# Reading an antibody interface against RNA polymerase subunit alpha

How can an antibody grip a surface that mixes greasy side chains with charges of both signs? This site on DNA-directed RNA polymerase subunit alpha, possibly shown as just one domain, combines a partly hydrophobic helix, an acidic loop and nearby arginines. Burying any of those charges means replacing the water around it.

Target: MMFAEVEMKLAQYAQWAGNPLRPLNFPGRSIYARAIPDTIDEDALPALSDEEARAVGNALLALKQHQPQSHRAIEARFFFRMADDEIGRRCGLGTRKRVHEIRQRGYAFLQGRLSV

Starting antibody Fv: VH: QVQLQESGPGLVKPSETLSLTCTVSGGSISSSLYSWGWIRQPPGKGLEWIGSIYSSGSTKYNPSLKSRVTISVDTSKNQFSLKMNSMTAADTAVYYCARSEWKYDDDSGQFITVGFNYWGQGTLVTVSS VL: QSALTQPPSVSGAPGQRVAISCTGSSANIGGGNSVHWYQQLPRTAPKLLIYGRSNRASGVPDRFSGSQSGTSASLVITGLQPEDEADYFCQSYDSSLKAKVFGTGTKVTVL

Backbone model:
Amino acid sequence: MMFAEVEMKLAQYAQWAGNPLRPLNFPGRSIYARAIPDTIDEDALPALSDEEARAVGNALLALKQHQPQSHRAIEARFFFRMADDEIGRRCGLGTRKRVHEIRQRGYAFLQGRLSV
Amino acid sequence: QVQLQESGPGLVKPSETLSLTCTVSGGSISSSLYSWGWIRQPPGKGLEWIGSIYSSGSTKYNPSLKSRVTISVDTSKNQFSLKMNSMTAADTAVYYCARSEWKYDDDSGQFITVGFNYWGQGTLVTVSS
Amino acid sequence: QSALTQPPSVSGAPGQRVAISCTGSSANIGGGNSVHWYQQLPRTAPKLLIYGRSNRASGVPDRFSGSQSGTSASLVITGLQPEDEADYFCQSYDSSLKAKVFGTGTKVTVL
């Protein structure tokens, strides 16, 4: 709720990364494209521009460097669509509540870099 | 409490351009969580989606109307607008502005569309010679 | 031709159950697109009742429920009340028309 705009950007980025027409050489993006199911629902989120997607991708790279646990939890949540209890088990990040807290710290980092 | 209000002329001559404005109060038009739409309803008939505008400035239009429709936003006035060229009698309708929303469902990790959850009161536009 | 077809009218006595169908195709409901439902009282704007298949909008009584399966959706009103007399519209997205589409509308009459 506090980070709804960041969550929106992350969801939009996951959708953008799943587009098979995108360049394969974007940093850290090609592996995510294979993990996201294809959808054609018009009620899908509005597409990011290439400029906006680059900004989100760069923020995610910075997150990975500075807060690797938060990056892993956010990656699992948005690109692999895991629930927090599953993330805790599979990524070794503890309880559902702990995973939620780890994601919130990552959202705060991303909010600062995306100016949202 | 978000409120939407349509304004513009109630009478338009055939072949002229309709121009309507929706003024948004109680909330900002700039959020990426919302989209802003125009829907019309001919008297005694059903609803037709005209088009929508997103916070990015991008637009989506009903292809049946796309050639003569423009939707725009003025963030300084917290307004969005509809322009429809080449009006005919078939365009006589009540015109509504509305807000659509995406909500993040934390349990599923997905955004869920809400549809048009806030509407203006509507304004009747009559096309008459 | 309407992409989403509804019966023109349904009726029921107070306290009864009525159901409103919304029949689509593989291009809309059958393609996995959610269905929203709106209530329109006379000379008023539509009001959202149900979104995303079965979620009730804020302030909507639990006697309103929605579902969808295959190429169709349904709005059910239980415990019908006089204030439920209105027009009801379903709404989805149609990938063939590349447009948001509304159903033909159903007038609910309370006897």

All structures and outcomes here come from computer prediction, with nothing measured in a laboratory. HC and LC mark the binder's heavy and light chains, each numbered sequentially, and residues without a chain label are the target's. Each round modifies the reference, meaning the best design so far.

## Round 1

Problem: HC Thr113, in CDR-H3, packs against target Asp43. Does HC T113P weaken or strengthen the predicted grip?

Solution: It strengthens it, and becomes the reference. Proline touches the same residue, so contacts do not explain the gain; it may stiffen the loop.

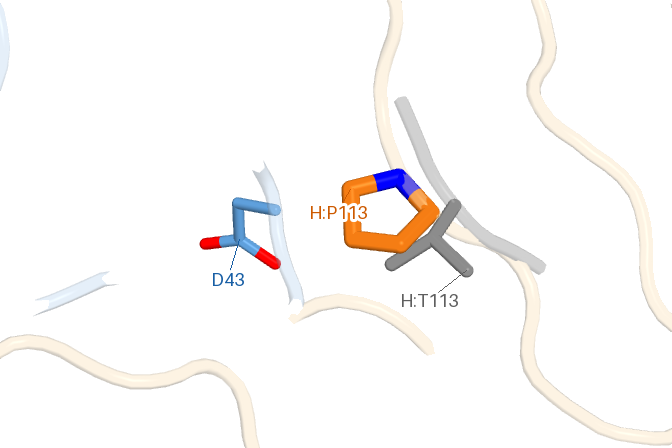
HC T113P beside Asp43, with the old side chain gray, the new one orange and target residues blue. Only one of the repeated predictions is pictured each time, with dashes for its possible hydrogen bonds; a bond that most other predictions lack is treated as absent in the text.

## Round 2

Problem: HC Tyr54 rests on Pro46, HC Gln110 grazes Arg81, and LC Gly32 has no steady partner. Is predicted binding enhanced by HC Y54E + HC Q110H + LC G32Y?

Solution: No, it is diminished, and the reference stays. The pose shifts, with HC Glu54 on Pro46, HC His110 on Arg81 and LC Tyr32 brushing Ile40. Extra negative charge near the acidic loop may contribute.

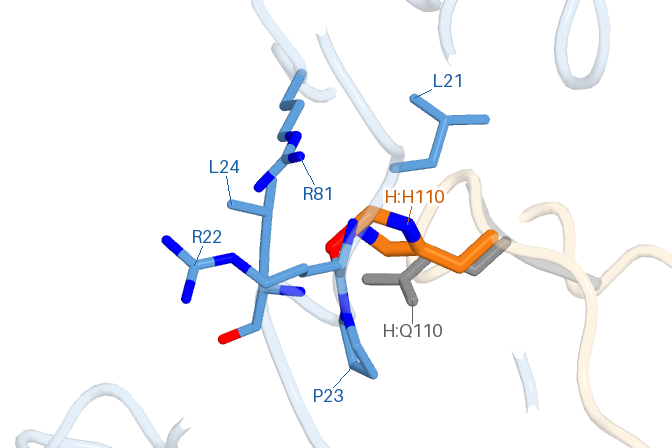
HC Q110H with Arg81 and the stretch from Leu21 to Leu24.

## Round 3

Problem: In CDR-H3, HC Gly109 only brushes Arg77, and HC Gln110 brushes Arg81. Say whether HC G109L + HC Q110R hurts or helps modelled binding.

Solution: It helps, and both substitutions are carried forward. HC Leu109 packs on Arg81, Met82 and Ala83, while HC Arg110 lies against Arg81 and forms a salt bridge with Asp38. Added burial and charge pairing plausibly outweigh the contacts HC Tyr104 loses with Glu7 and Phe78.

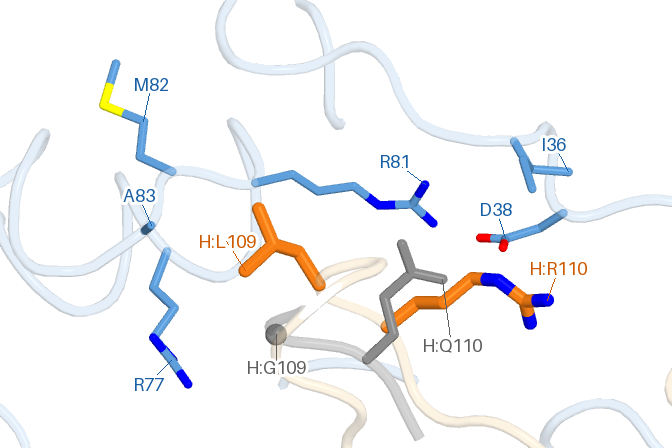
HC G109L + HC Q110R near Asp38, Arg77, Arg81, Met82 and Ala83.

## Round 4

Problem: HC Arg110 pairs with Asp38, HC Phe111 covers Glu7, Met8, Ala11 and Leu45, and HC Pro113 skims Asp41 and Asp43. What does HC R110H + HC F111W + HC P113H do to the complex's predicted strength?

Solution: It weakens it greatly, and is discarded. HC Trp111 keeps the same partners, and HC His110 and HC His113 hydrogen-bond to Arg81 and Glu42 respectively. These bonds apparently cannot offset the lost Asp38 bridge or possible crowding by tryptophan.

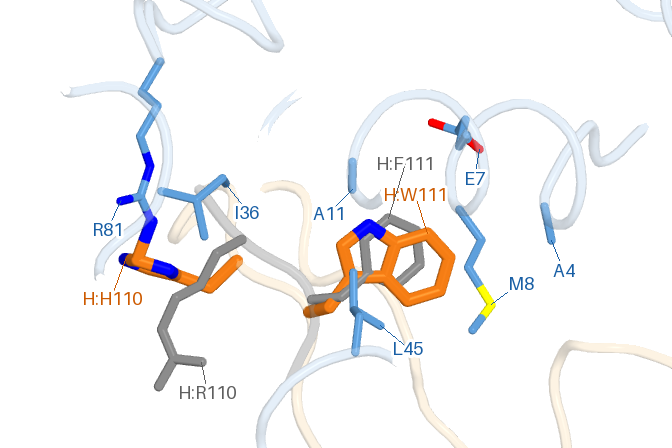
HC R110H + HC F111W with Glu7, Met8, Ala11, Leu45 and Arg81.

## Round 5

Problem: HC Ser31 hydrogen-bonds to Glu5, LC Ser34 grazes Asp41, and LC Tyr93 packs on Asp41 and Glu42. Before ordering HC S31E + LC S34L + LC Y93Q, should we expect better or worse binding?

Solution: Much worse, so the reference stands. The pose shifts, LC Leu34 brushes Asp43, and LC Gln93 touches Ile40 and bonds to the Glu42 backbone. HC Glu31 loses Glu5, plausibly because a carboxylate cannot replace a hydroxyl donor.

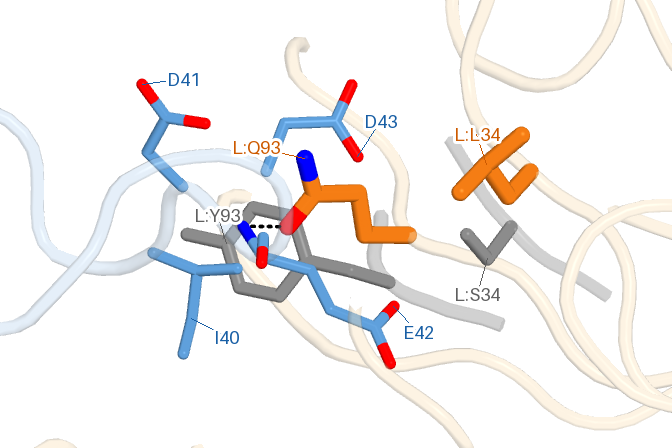
LC S34L + LC Y93Q beside Ile40, Asp41, Glu42 and Asp43.

## Round 6

Problem: HC Arg110 bridges to Asp38, and LC Ser34 lightly touches Asp41. Is HC R110I + LC S34N predicted to bind worse than the reference?

Solution: Yes, and it is dropped. LC Asn34 merely skims Thr39 and Asp41. HC Ile110 still packs on Arg81 but has no charge to offer Asp38, the likelier cost.

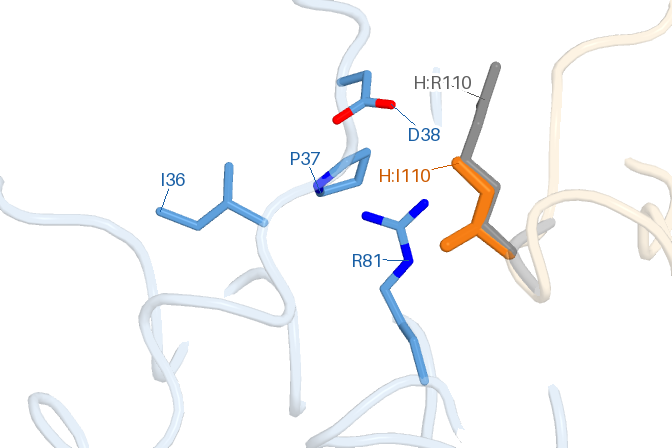
HC R110I near Asp38 and Arg81.

## Round 7

Problem: HC Ser31 bonds to Glu5, and HC Lys60 pairs with Glu42. HC Trp102 packs on Met8, Ala44, Leu45 and Pro46 and bonds to the Asp43 backbone. Does HC S31T + HC K60E + HC W102S weaken or strengthen the computed grip?

Solution: It weakens it severely, and the reference stays. The prediction settles on no reliable pose, so new contacts cannot be read. Removing a large ring and reversing a paired charge are both plausible causes.

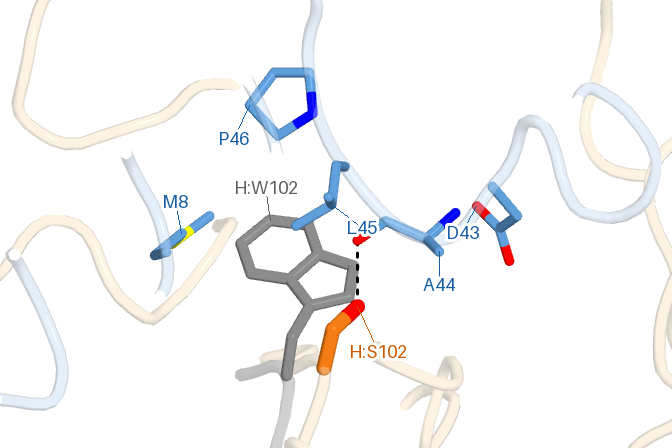
HC W102S with Met8, Asp43, Ala44, Leu45 and Pro46.

## Round 8

Problem: HC Ser32 grazes Glu5 and Met8, HC Tyr104 rests on Arg77, and LC Tyr93 rests on Asp41 and Glu42. Does HC S32D + HC Y104V + LC Y93I enhance predicted binding?

Solution: No, it diminishes it, and is set aside. HC Asp32 gains a salt bridge with Lys9 and LC Ile93 packs on Glu42 and Asp43, but HC Val104 hardly reaches Arg77. Broad tyrosine rings may cover these charged side chains better.

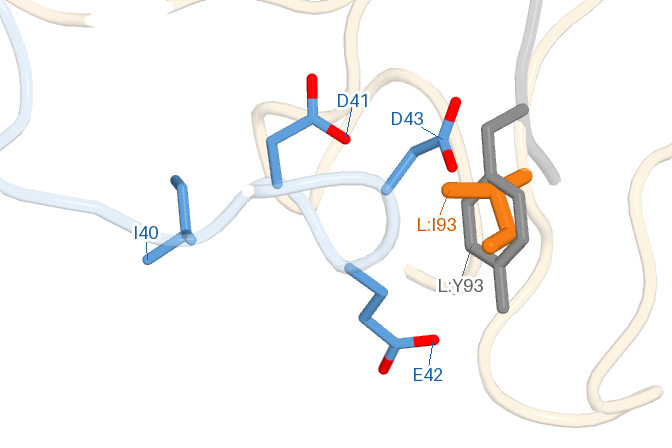
LC Y93I beside Asp41, Glu42 and Asp43.

## Round 9

Problem: HC Ser31 bonds to Glu5, HC Ser32 brushes Glu5 and Met8, and HC Arg110 pairs with Asp38. Say whether HC S31L + HC S32D + HC R110T hurts or helps predicted binding.

Solution: It hurts badly, leaving the reference unchanged. HC Leu31 loses Glu5, and HC Thr110 keeps only the Arg81 packing. HC Asp32 pairs with Lys9 but sits close to the like-charged Glu5. Lost bonds and repulsion probably add up.

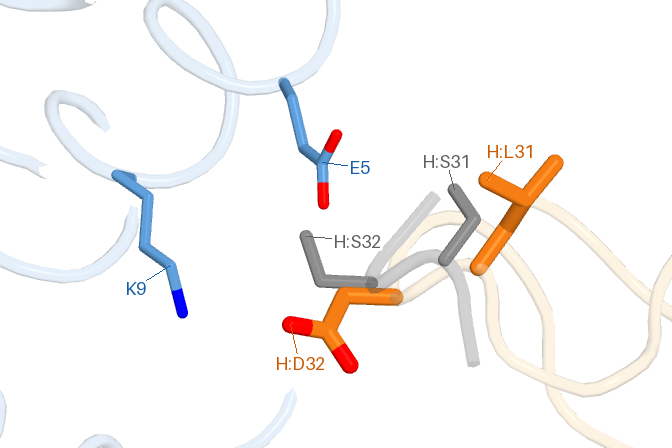
HC S31L + HC S32D with Glu5 and Lys9.

## Round 10

Problem: HC Ser31 bonds to Glu5, and HC Asp106 forms a salt bridge with Arg77. What does HC S31H + HC D106W do to the modelled strength of the complex?

Solution: It weakens it sharply, and is not kept. HC His31 has no steady partner, and HC Trp106 packs on Arg77 while HC Tyr104 loses that contact. Packing seems unable to repay the missing polar interactions.

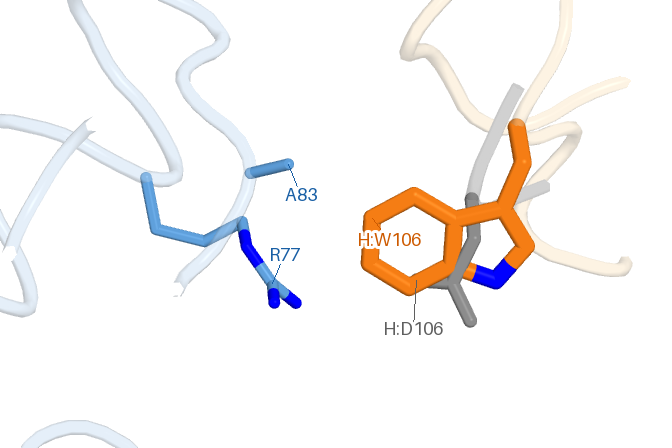
HC D106W near Arg77 and Ala83.

## Round 11

Problem: In CDR-H1, HC Ser31 bonds to Glu5 while HC Ser32 skims Glu5 and Met8. Would an order of HC S31T + HC S32G be expected to bind better or worse?

Solution: Worse, so the reference holds. Neither new residue keeps steady contact, and HC Leu33 leaves Ala4. Threonine retains a hydroxyl, but its branching or the flexible glycine may disturb the loop.

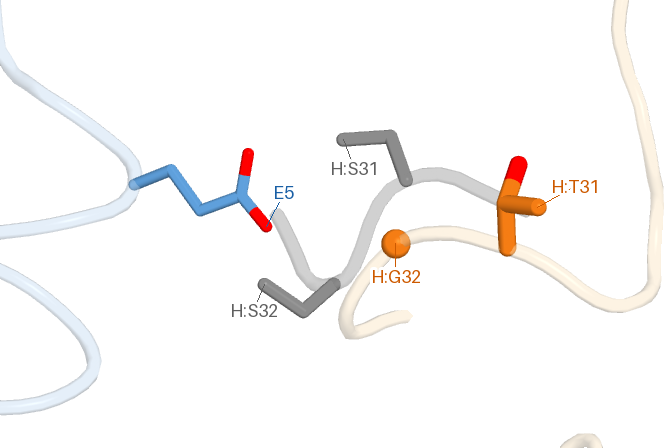
HC S31T + HC S32G beside Glu5.

## Round 12

Problem: HC Ser56 and HC Ser58, in CDR-H2, lack steady partners, and LC Asn33 packs on Asp41. Is HC S56N + HC S58R + LC N33Q worse in predicted binding?

Solution: No, it is better, and becomes the reference. HC Asn56 hydrogen-bonds to the Ala47 backbone, HC Arg58 grazes Ala47, and LC Gln33 packs on Ile40. Longer side chains seem to extend the interface, though their separate contributions are unknown.

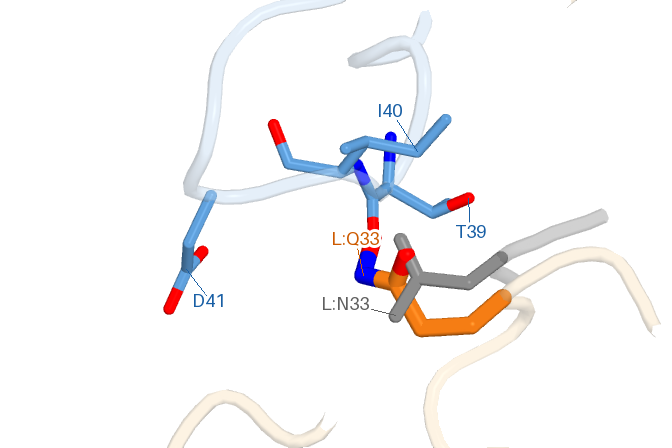
LC N33Q with Thr39, Ile40 and Asp41.

## Round 13

Problem: HC Phe111 lies against Glu7, Met8, Ala11 and Leu45. Does HC F111A weaken or strengthen the predicted grip?

Solution: It weakens it, and phenylalanine stays. Alanine reaches only Met8 and Leu45, and HC Ser31 loses its bond to Glu5. The ring probably fills space against the helix that a methyl group cannot.

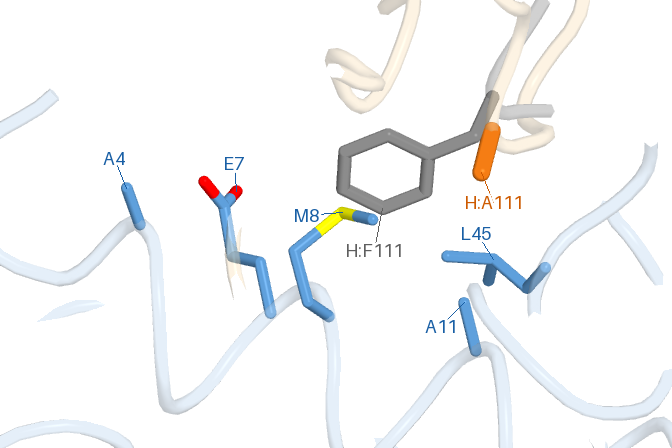
HC F111A with Glu7, Met8, Ala11 and Leu45.

## Round 14

Problem: In the current reference, HC Ser32 hydrogen-bonds to Glu5. Is computed binding enhanced by HC S32F?

Solution: No, it is diminished, and serine stays. The ring packs on Glu5, Lys9 and Val116, but its position and HC Ser31 both lose their bonds to Glu5. Covering a carboxylate while removing its donors is probably costly.

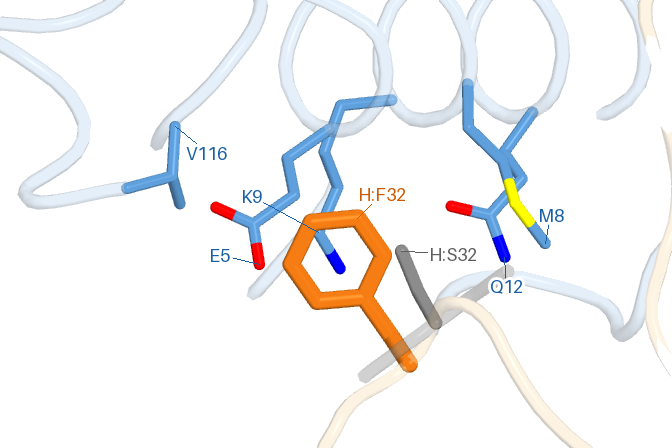
HC S32F near Glu5, Lys9 and Val116.

## Round 15

Problem: HC Leu109 packs on Arg81, Met82 and Ala83. Say whether HC L109V hurts or helps modelled binding.

Solution: Neither, and leucine is retained. Valine keeps those partners and also touches Arg77, suggesting that either branched hydrophobe suits this patch.

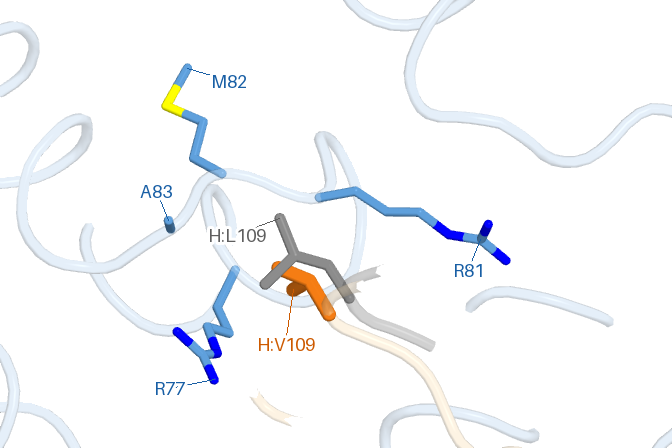
HC L109V with Arg77, Arg81, Met82 and Ala83.

## Round 16

Problem: LC Gly31 has no steady partner, and LC Ser95 just reaches Asp41. What does LC G31P + LC S95V do to the complex's predicted strength?

Solution: Nothing notable, so the reference stays. Neither new residue contacts the target steadily, and both positions appear peripheral.

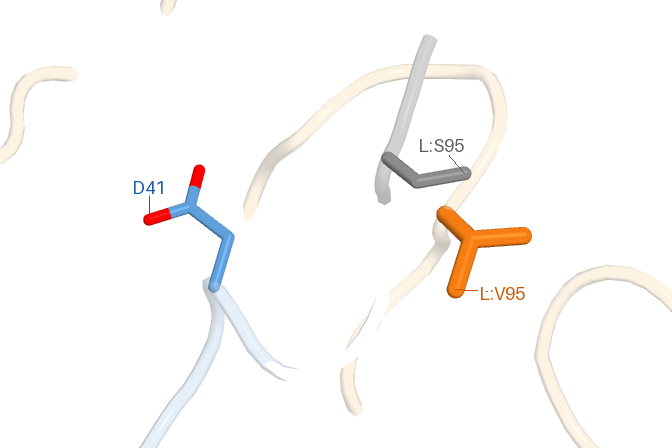
LC S95V near Asp41.

## Round 17

Problem: HC Ser108 grazes Arg81, while HC Pro113 and LC Asn55 now lack steady partners. If we order HC S108R + HC P113I + LC N55K, should we expect better or worse binding?

Solution: Better, and all are kept. HC Arg108 hydrogen-bonds to Thr39, and its backbone and that of HC Leu109 bond to Arg81. HC Ile113 packs on Asp41 and Glu42 and bonds to Asp41 through its backbone, which has an NH that proline lacks. LC Lys55 makes no steady contact, so the HC substitutions are the likelier contributors.

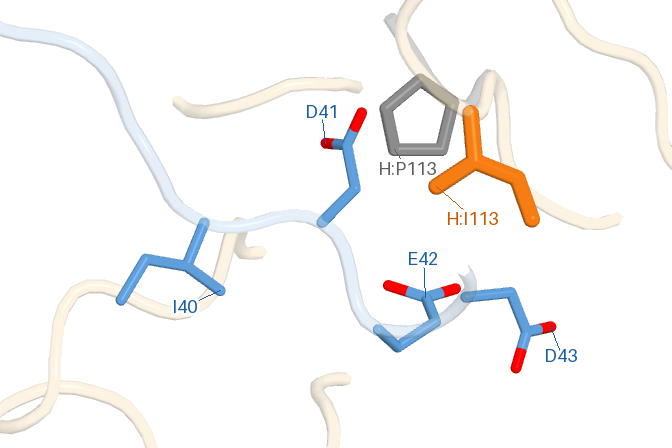
HC P113I beside Ile40, Asp41, Glu42 and Asp43.

## What this target wants

The best design combines HC S56N + HC S58R + HC S108R + HC G109L + HC Q110R + HC T113I + LC N33Q + LC N55K. It is predicted to bind far better than the start, with a confidently modelled interface.

Final design: VH: QVQLQESGPGLVKPSETLSLTCTVSGGSISSSLYSWGWIRQPPGKGLEWIGSIYSNGRTKYNPSLKSRVTISVDTSKNQFSLKMNSMTAADTAVYYCARSEWKYDDDRLRFIIVGFNYWGQGTLVTVSS VL: QSALTQPPSVSGAPGQRVAISCTGSSANIGGGQSVHWYQQLPRTAPKLLIYGRSKRASGVPDRFSGSQSGTSASLVITGLQPEDEADYFCQSYDSSLKAKVFGTGTKVTVL

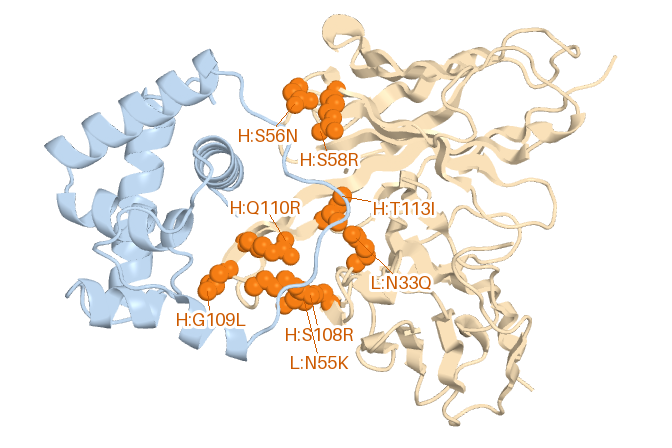
The whole final complex, with the target pale blue, the binder pale orange and side chains that differ from the start as orange spheres.

Around Met8, the predictions favor hydrophobic packing by HC Leu33, HC Trp102 and HC Phe111, with small hydroxyl donors, HC Ser31 and HC Ser32, facing Glu5.

Along the acidic loop they favor positive partners: HC Arg110 for Asp38 and Asp41, HC Lys60 for Asp43, and LC Lys100 for Glu42 and Asp43. HC Arg108 and HC Ile113 add hydrogen bonds, and LC Tyr93 adds packing. Arg77 suits HC Asp106 and HC Tyr104, while the patch from Arg81 to Ala83 accepts leucine or valine at HC 109.

The predictions argue against shrinking HC Phe111 or putting a bulky ring at HC 32, both tested alone. On evidence from combined substitutions, they also disfavor replacing HC Ser31, HC Trp102 or HC Arg110, breaking salt bridges, and adding acids beside the target's carboxylates.